Biochemist: The target is the flagellar protein FliL from Celerinatantimonas, possibly just one domain of it: MKWFKWMFLFGVLATTSIPASFAADDQQAQDSYAYYSLEPDIVTNYITAGKSLGYIRASIELRVYHESKLKEVEHNAPLLRDAIIEILGSMDSQQIKSLSGREKLKTQCLNAVNNLLFQETGDKDVVADLIFTKYLYQ

The starting design is a 76-residue minibinder: SPVTPEQLVSMARFFAPQAPEEVQQEVEREVYRAGSIEEGVRRVREVWHRRKDSGLSPERIEYLYRALLRIVRKFQ

Where do they meet?

Structural biologist: On a surface formed by the target's strand residues I42 to N45, Y55 to R57 and L136 to Q138, along with loop residues P40, D41, K51 and L53 and helical residues R81, I85 and G89. The binder approaches with its first and fourth helices. All structures and changes in binding here are computed predictions, with no measurement to confirm them.

Biochemist: With the starting design as the reference, what does Y63R/F75Y do to the binder?

Structural biologist: It ranks far lower, so the reference stays. Both positions are in the fourth helix. Binder Y63 lies against target P40, V43 and R81, hydrogen bonding to R81 and the backbone of D41 and V43, while binder F75 covers target N45, I47 and L53. The candidate has no reliable docking geometry. An arginine beside target R81 could bring charge repulsion, but that is an inference.

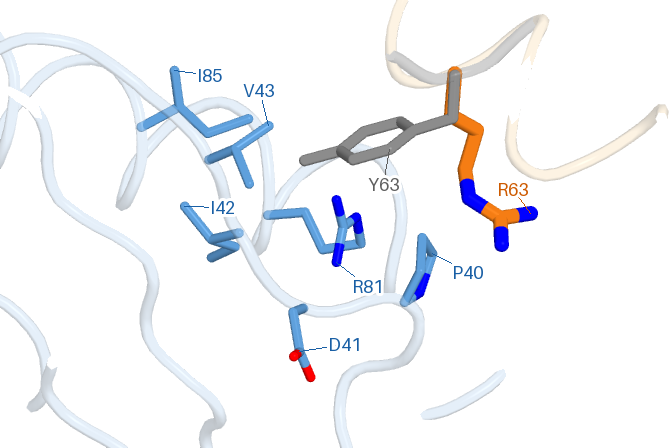
Y63R overlaid on the reference pose near target P40, D41, V43 and R81, with the old side chain gray, the new one orange and target residues blue. The close-ups each come from a single predicted structure, whose polar contacts are dashed; the discussion ignores those that don't recur across predictions.

Biochemist: What about S10K/V27A?

Structural biologist: This pair is predicted to stabilize the complex and becomes the reference. In the first helix, binder S10 only grazes target Y55 and Q138, and lysine grazes just Y55. Position 27, in the second helix, makes no lasting target contact with either side chain. Elsewhere, binder M11 gains target L53 and binder F15 gains target Y55, while binder Y63 loses its packing against target R81. The binder may settle differently, but neither replacement can be singled out.

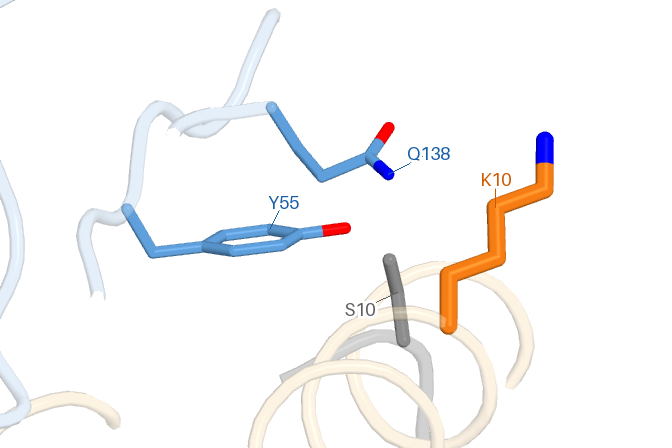
S10K beside target Y55 and Q138.

Biochemist: And adding Y32F/R60T?

Structural biologist: The predicted effect is large and positive, and both replacements carry forward into the new reference. Binder position 32, in the second helix, stays off the interface. In the fourth, R60 rests against target P40 and hydrogen bonds to the D41 backbone, whereas threonine only brushes P40. Binder Y63 regains its packing against target R81. A shorter, uncharged neighbor might let that tyrosine seat better, though Y32F could also contribute.

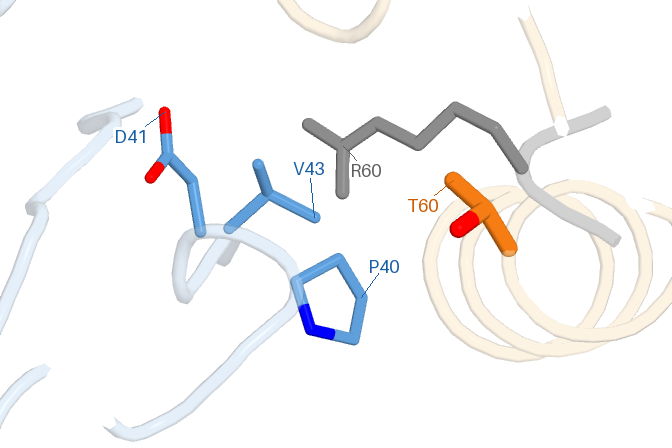
R60T near target P40, D41 and V43.

Biochemist: How does K10S/F75Y compare?

Structural biologist: It ranks about level, and the reference is kept. Binder position 10 skims target Y55 either way. Binder F75 touches target N45 and L53, while tyrosine keeps only L53. The added hydroxyl seems tolerable, which points toward Y63R as the problem in Y63R/F75Y, although the background differs.

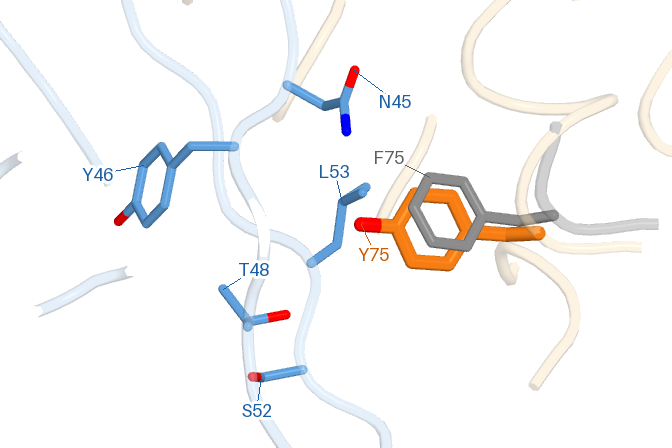
F75Y beside target N45, Y46 and L53.

Biochemist: What happens with K10S/Q24M?

Structural biologist: The predicted effect is essentially neutral, so neither is adopted. Binder S10 again skims target Y55, and position 24, in the second helix, has no persistent target contact before or after. Binder Y63 adds a hydrogen bond to the target's D41 backbone without evident benefit. Since both candidates restoring serine hold level, lysine seems dispensable, and V27A may account for the earlier gain. It is never tested alone, however.

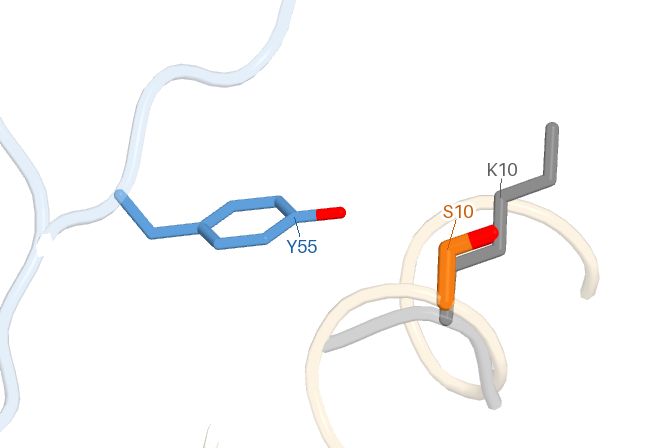
K10S next to target Y55.

Biochemist: How does F14Y/R70F fare?

Structural biologist: It is predicted to destabilize the complex strongly and is dropped. Binder F14, in the first helix, nestles among target Y55, I56, R57, L136, Y137 and Q138, with a backbone hydrogen bond to R57. Binder R70, in the fourth, lightly touches target V43, T44 and I85. No dependable arrangement emerges for the candidate. A hydroxyl may fit poorly in the snug space around position 14, but the new ring at 70 could also interfere.

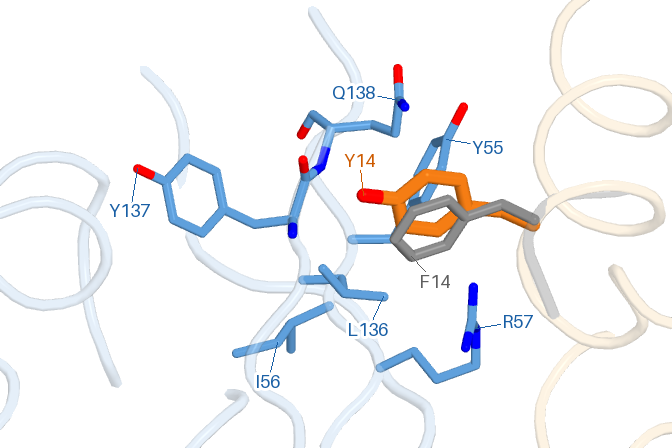
F14Y overlaid on the reference pose among target Y55, I56, R57 and L136 to Q138.

Biochemist: What does T60I/Y63L do?

Structural biologist: It ranks much lower than the reference, which stands. Binder I60 makes fuller contact with target P40 than threonine does. But binder Y63 spans target P40, V43, R81 and I85, hydrogen bonding to R81 and the V43 backbone, and leucine retains only P40. Binder V3, Q7 and M11 all lose target L53. New hydrogen bonds from binder F15's backbone to target R57 and from binder K74 to the target's G89 backbone, plus binder F75 touching target I47, apparently cannot compensate. Leucine probably lacks the reach and polar tip this site suits.

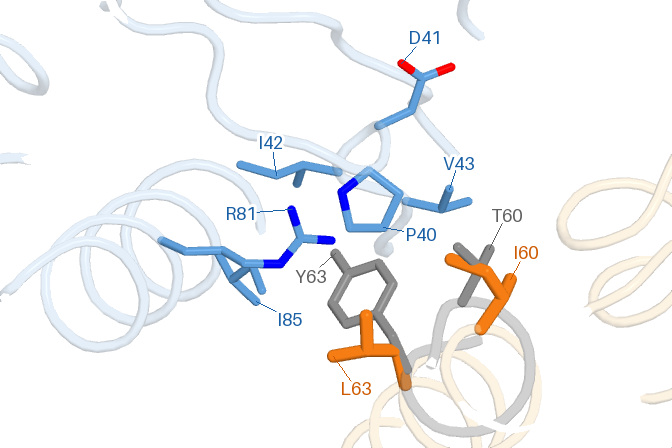
Y63L and T60I near target P40, V43, R81 and I85.

Biochemist: And Y63F/A67H?

Structural biologist: The predicted effect is strongly negative, leaving the reference unchanged. Binder F63 keeps the ring contacts with target P40, V43, R81 and I85, but the hydrogen bonds disappear. A helical turn away, binder A67 just reaches target V43, whereas histidine leans against target I85. Binder F75 also loses target N45. This suggests the tyrosine hydroxyl matters, though the histidine's bulk could share the blame.

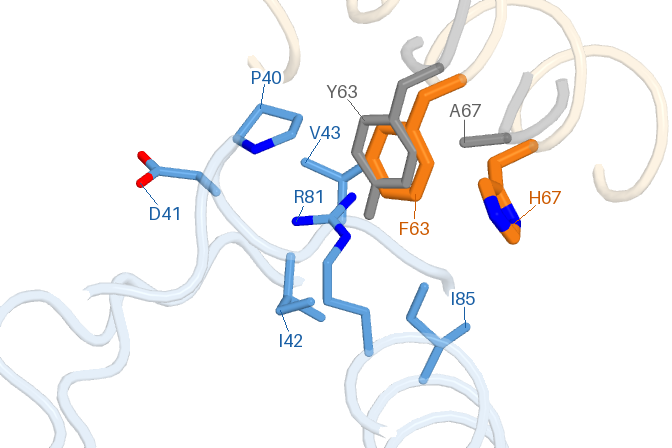
Y63F and A67H beside target P40, V43, R81 and I85.

Biochemist: What is the prediction for F14Y/P17E?

Structural biologist: It ranks far lower and is set aside. Binder P17, in the loop after the first helix, sits against target R57, next to the site holding binder F14. Glutamate could in principle pair with that arginine, but the candidate cannot be placed with confidence. F14Y is common to both such results, which casts suspicion on the hydroxyl, although losing proline's rigidity may also matter.

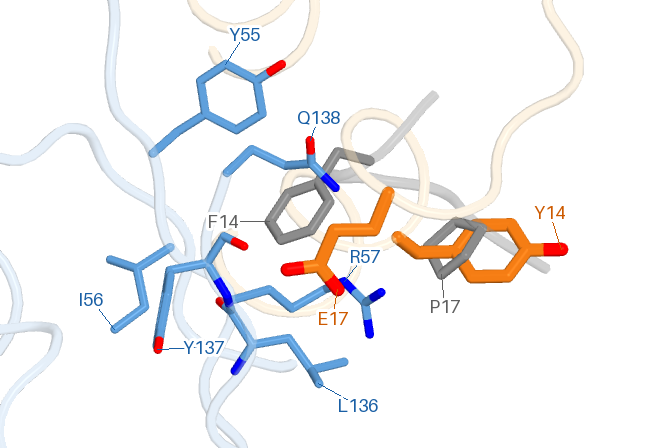
F14Y and P17E overlaid on the reference pose near target Y55, R57 and L136 to Q138.

Biochemist: What about M11F/I71H?

Structural biologist: These replacements are predicted to destabilize the complex severely, and neither is kept. Binder M11, in the first helix, lies across target L53 and Y55, and binder I71, in the fourth, meets target T44 and N45. The new contacts are unknown because the docking is uncertain. Rigid rings may be poor substitutes for aliphatic side chains that fit closely against these strands.

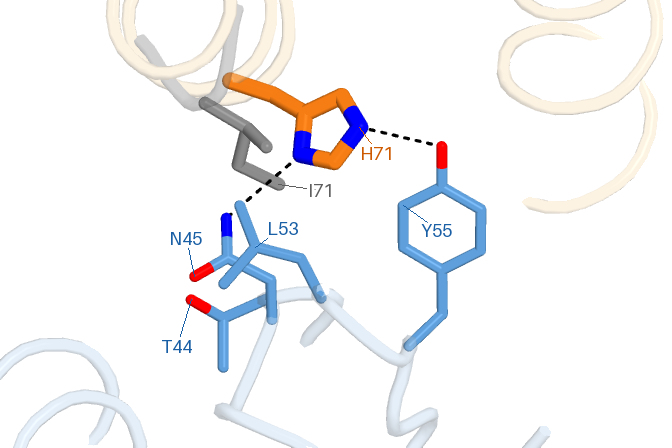
I71H near target T44, N45, L53 and Y55.

Biochemist: How does Y63K/F75M rank?

Structural biologist: Far lower, so the reference holds. The candidate gives up the binder's ring against target P40, V43, R81 and I85 and its ring against target N45 and L53, and no trustworthy binding mode results. Lysine, like arginine, would put positive charge near target R81. Methionine's share of the loss is unresolved.

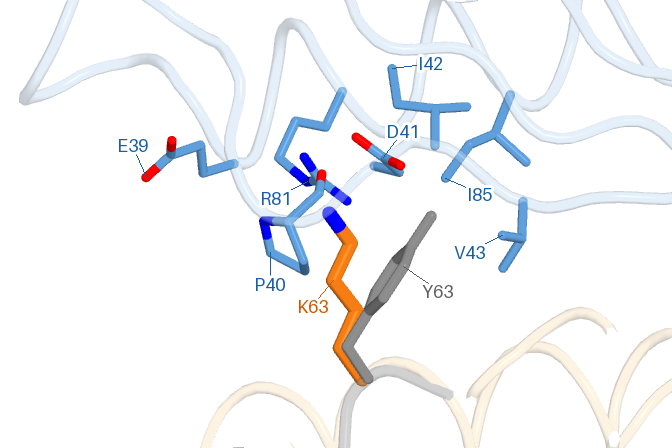
Y63K overlaid on the reference pose near target P40, V43, R81 and I85.

Biochemist: And F14V/K74V?

Structural biologist: The predicted effect is large and negative, and the pair is discarded. Binder K74, in the fourth helix, only brushes target N45 and G89, whereas binder F14 is closely surrounded by the target's strands. The candidate's placement is unreliable. Valine probably leaves the space between target Y55 and L136 underfilled, and its branched shape is also less suited to helices at both positions.

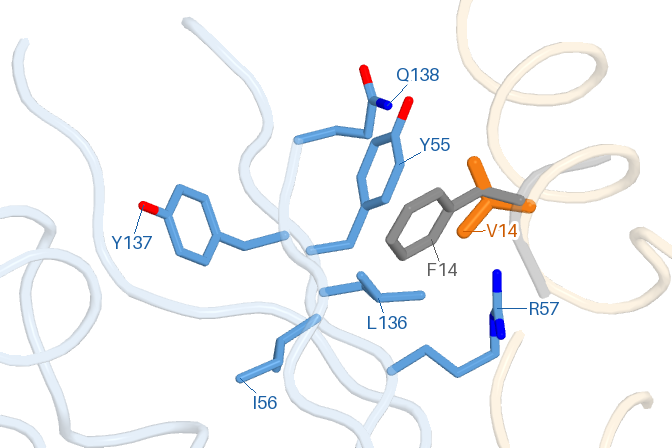
F14V overlaid on the reference pose among target Y55, I56, R57 and L136 to Q138.

Biochemist: What comes of Y63Q/A67F?

Structural biologist: It ranks far below the reference and goes no further. Glutamine can form hydrogen bonds but lacks the broad face that binder Y63 presents to target P40, V43, R81 and I85. Phenylalanine adds considerable bulk where binder A67 just meets target V43. Either could explain why the model finds no convincing complex.

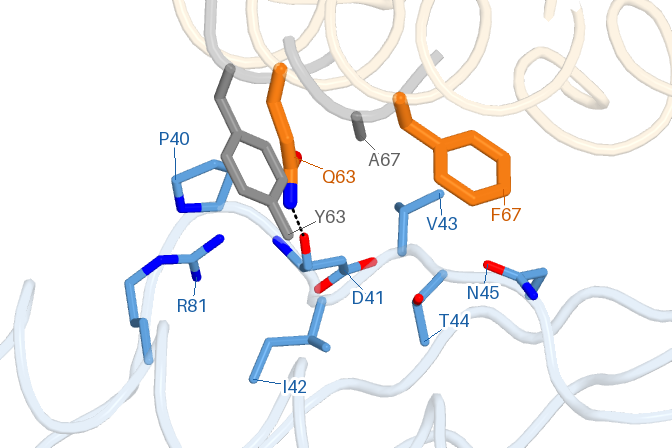
Y63Q and A67F near target P40, V43, T44 and R81.

Biochemist: What does T60G/I71Y change?

Structural biologist: It is predicted to destabilize the complex greatly, so the reference remains. Binder T60 has only a glancing contact with target P40, but glycine could loosen the fourth helix. Tyrosine puts a large ring where binder I71 fits against target T44 and N45. As with histidine there, the docking is unresolved, consistent with crowding, though neither ring is tested alone.

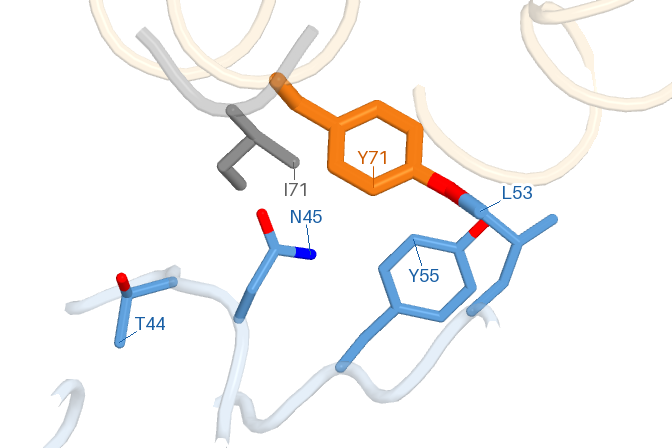
I71Y near target T44, N45, L53 and Y55.

Biochemist: How about F14M/A67Q?

Structural biologist: It ranks lower and is not adopted. Binder M14 keeps target Y55, I56 and L136 and the backbone hydrogen bond to R57, but loses the ring's packing against R57, Y137 and Q138. Binder Q67 goes beyond alanine's light touch, resting against target V43 and hydrogen bonding to its backbone. Binder R70 gains a hydrogen bond to target N45, while binder F15 loses target T44 and binder F75 loses target N45. Methionine seems only a partial substitute, with the added polar contacts insufficient to make up the difference.

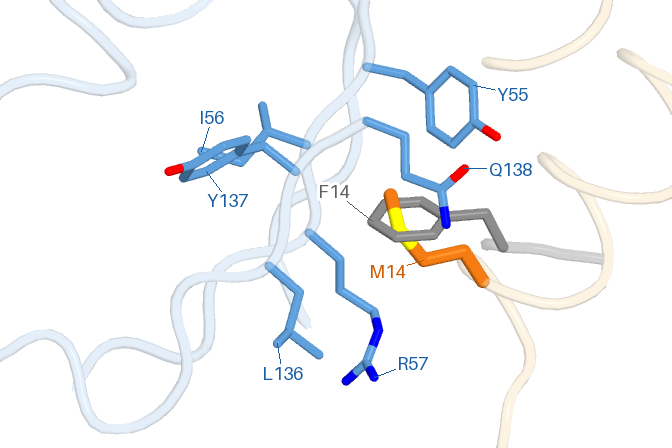
F14M among target Y55, I56, R57 and L136 to Q138.

Biochemist: And F15A/P17K?

Structural biologist: The predicted effect is sharply negative, and the reference stays. Binder F15, in the first helix, bridges target V43, T44 and Y55, a span alanine is too short to cover. Lysine replaces binder P17 with a positive charge beside target R57. Both plausibly contribute, but the candidate's position is too uncertain to tell.

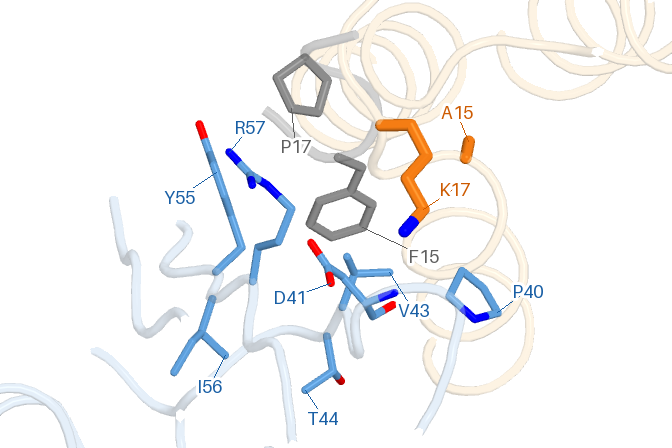
F15A and P17K overlaid on the reference pose near target V43, T44, Y55 and R57.

Biochemist: Which design is best overall?

Structural biologist: The one carrying S10K/V27A/Y32F/R60T, which ranks far higher than the start and has a confidently predicted interface: SPVTPEQLVKMARFFAPQAPEEVQQEAEREVFRAGSIEEGVRRVREVWHRRKDSGLSPETIEYLYRALLRIVRKFQ

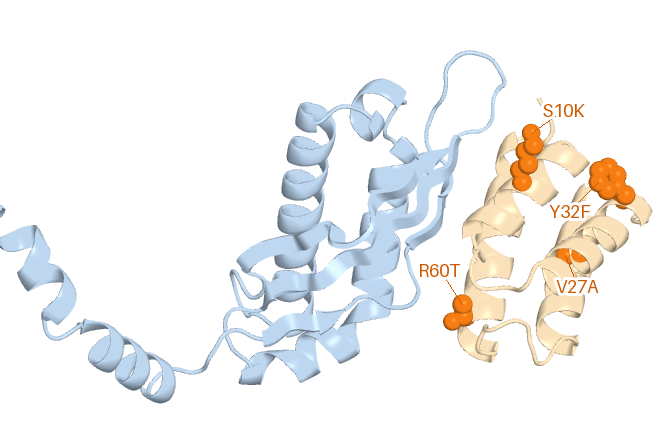
The whole final complex, with the target pale blue, the binder pale orange and side chains that differ from the start as orange spheres.

Biochemist: So what does this target want from a binder?

Structural biologist: The predictions favor phenylalanine at binder position 14, filling the space between target Y55 to R57 and L136 to Q138. They favor tyrosine at 63, with its ring against target P40, V43 and I85 and hydrogen bonds to target R81 and the V43 backbone. Around these, the binder's F15 bridges the target's strands, M11 covers target L53 and Y55, P17 meets target R57, L64 and I71 supply aliphatic contacts along target V43 to N45, and an aromatic ring at 75 meets target L53.

The gains come at or away from the edge of the interface, including threonine at binder position 60, while position 10 accepts serine or lysine. Because replacements come in pairs, individual preferences remain inferences. Still, the predictions favor keeping 67 small, and avoiding rings at 71, smaller or hydroxylated side chains at 14, and positive charges facing target R57 or R81.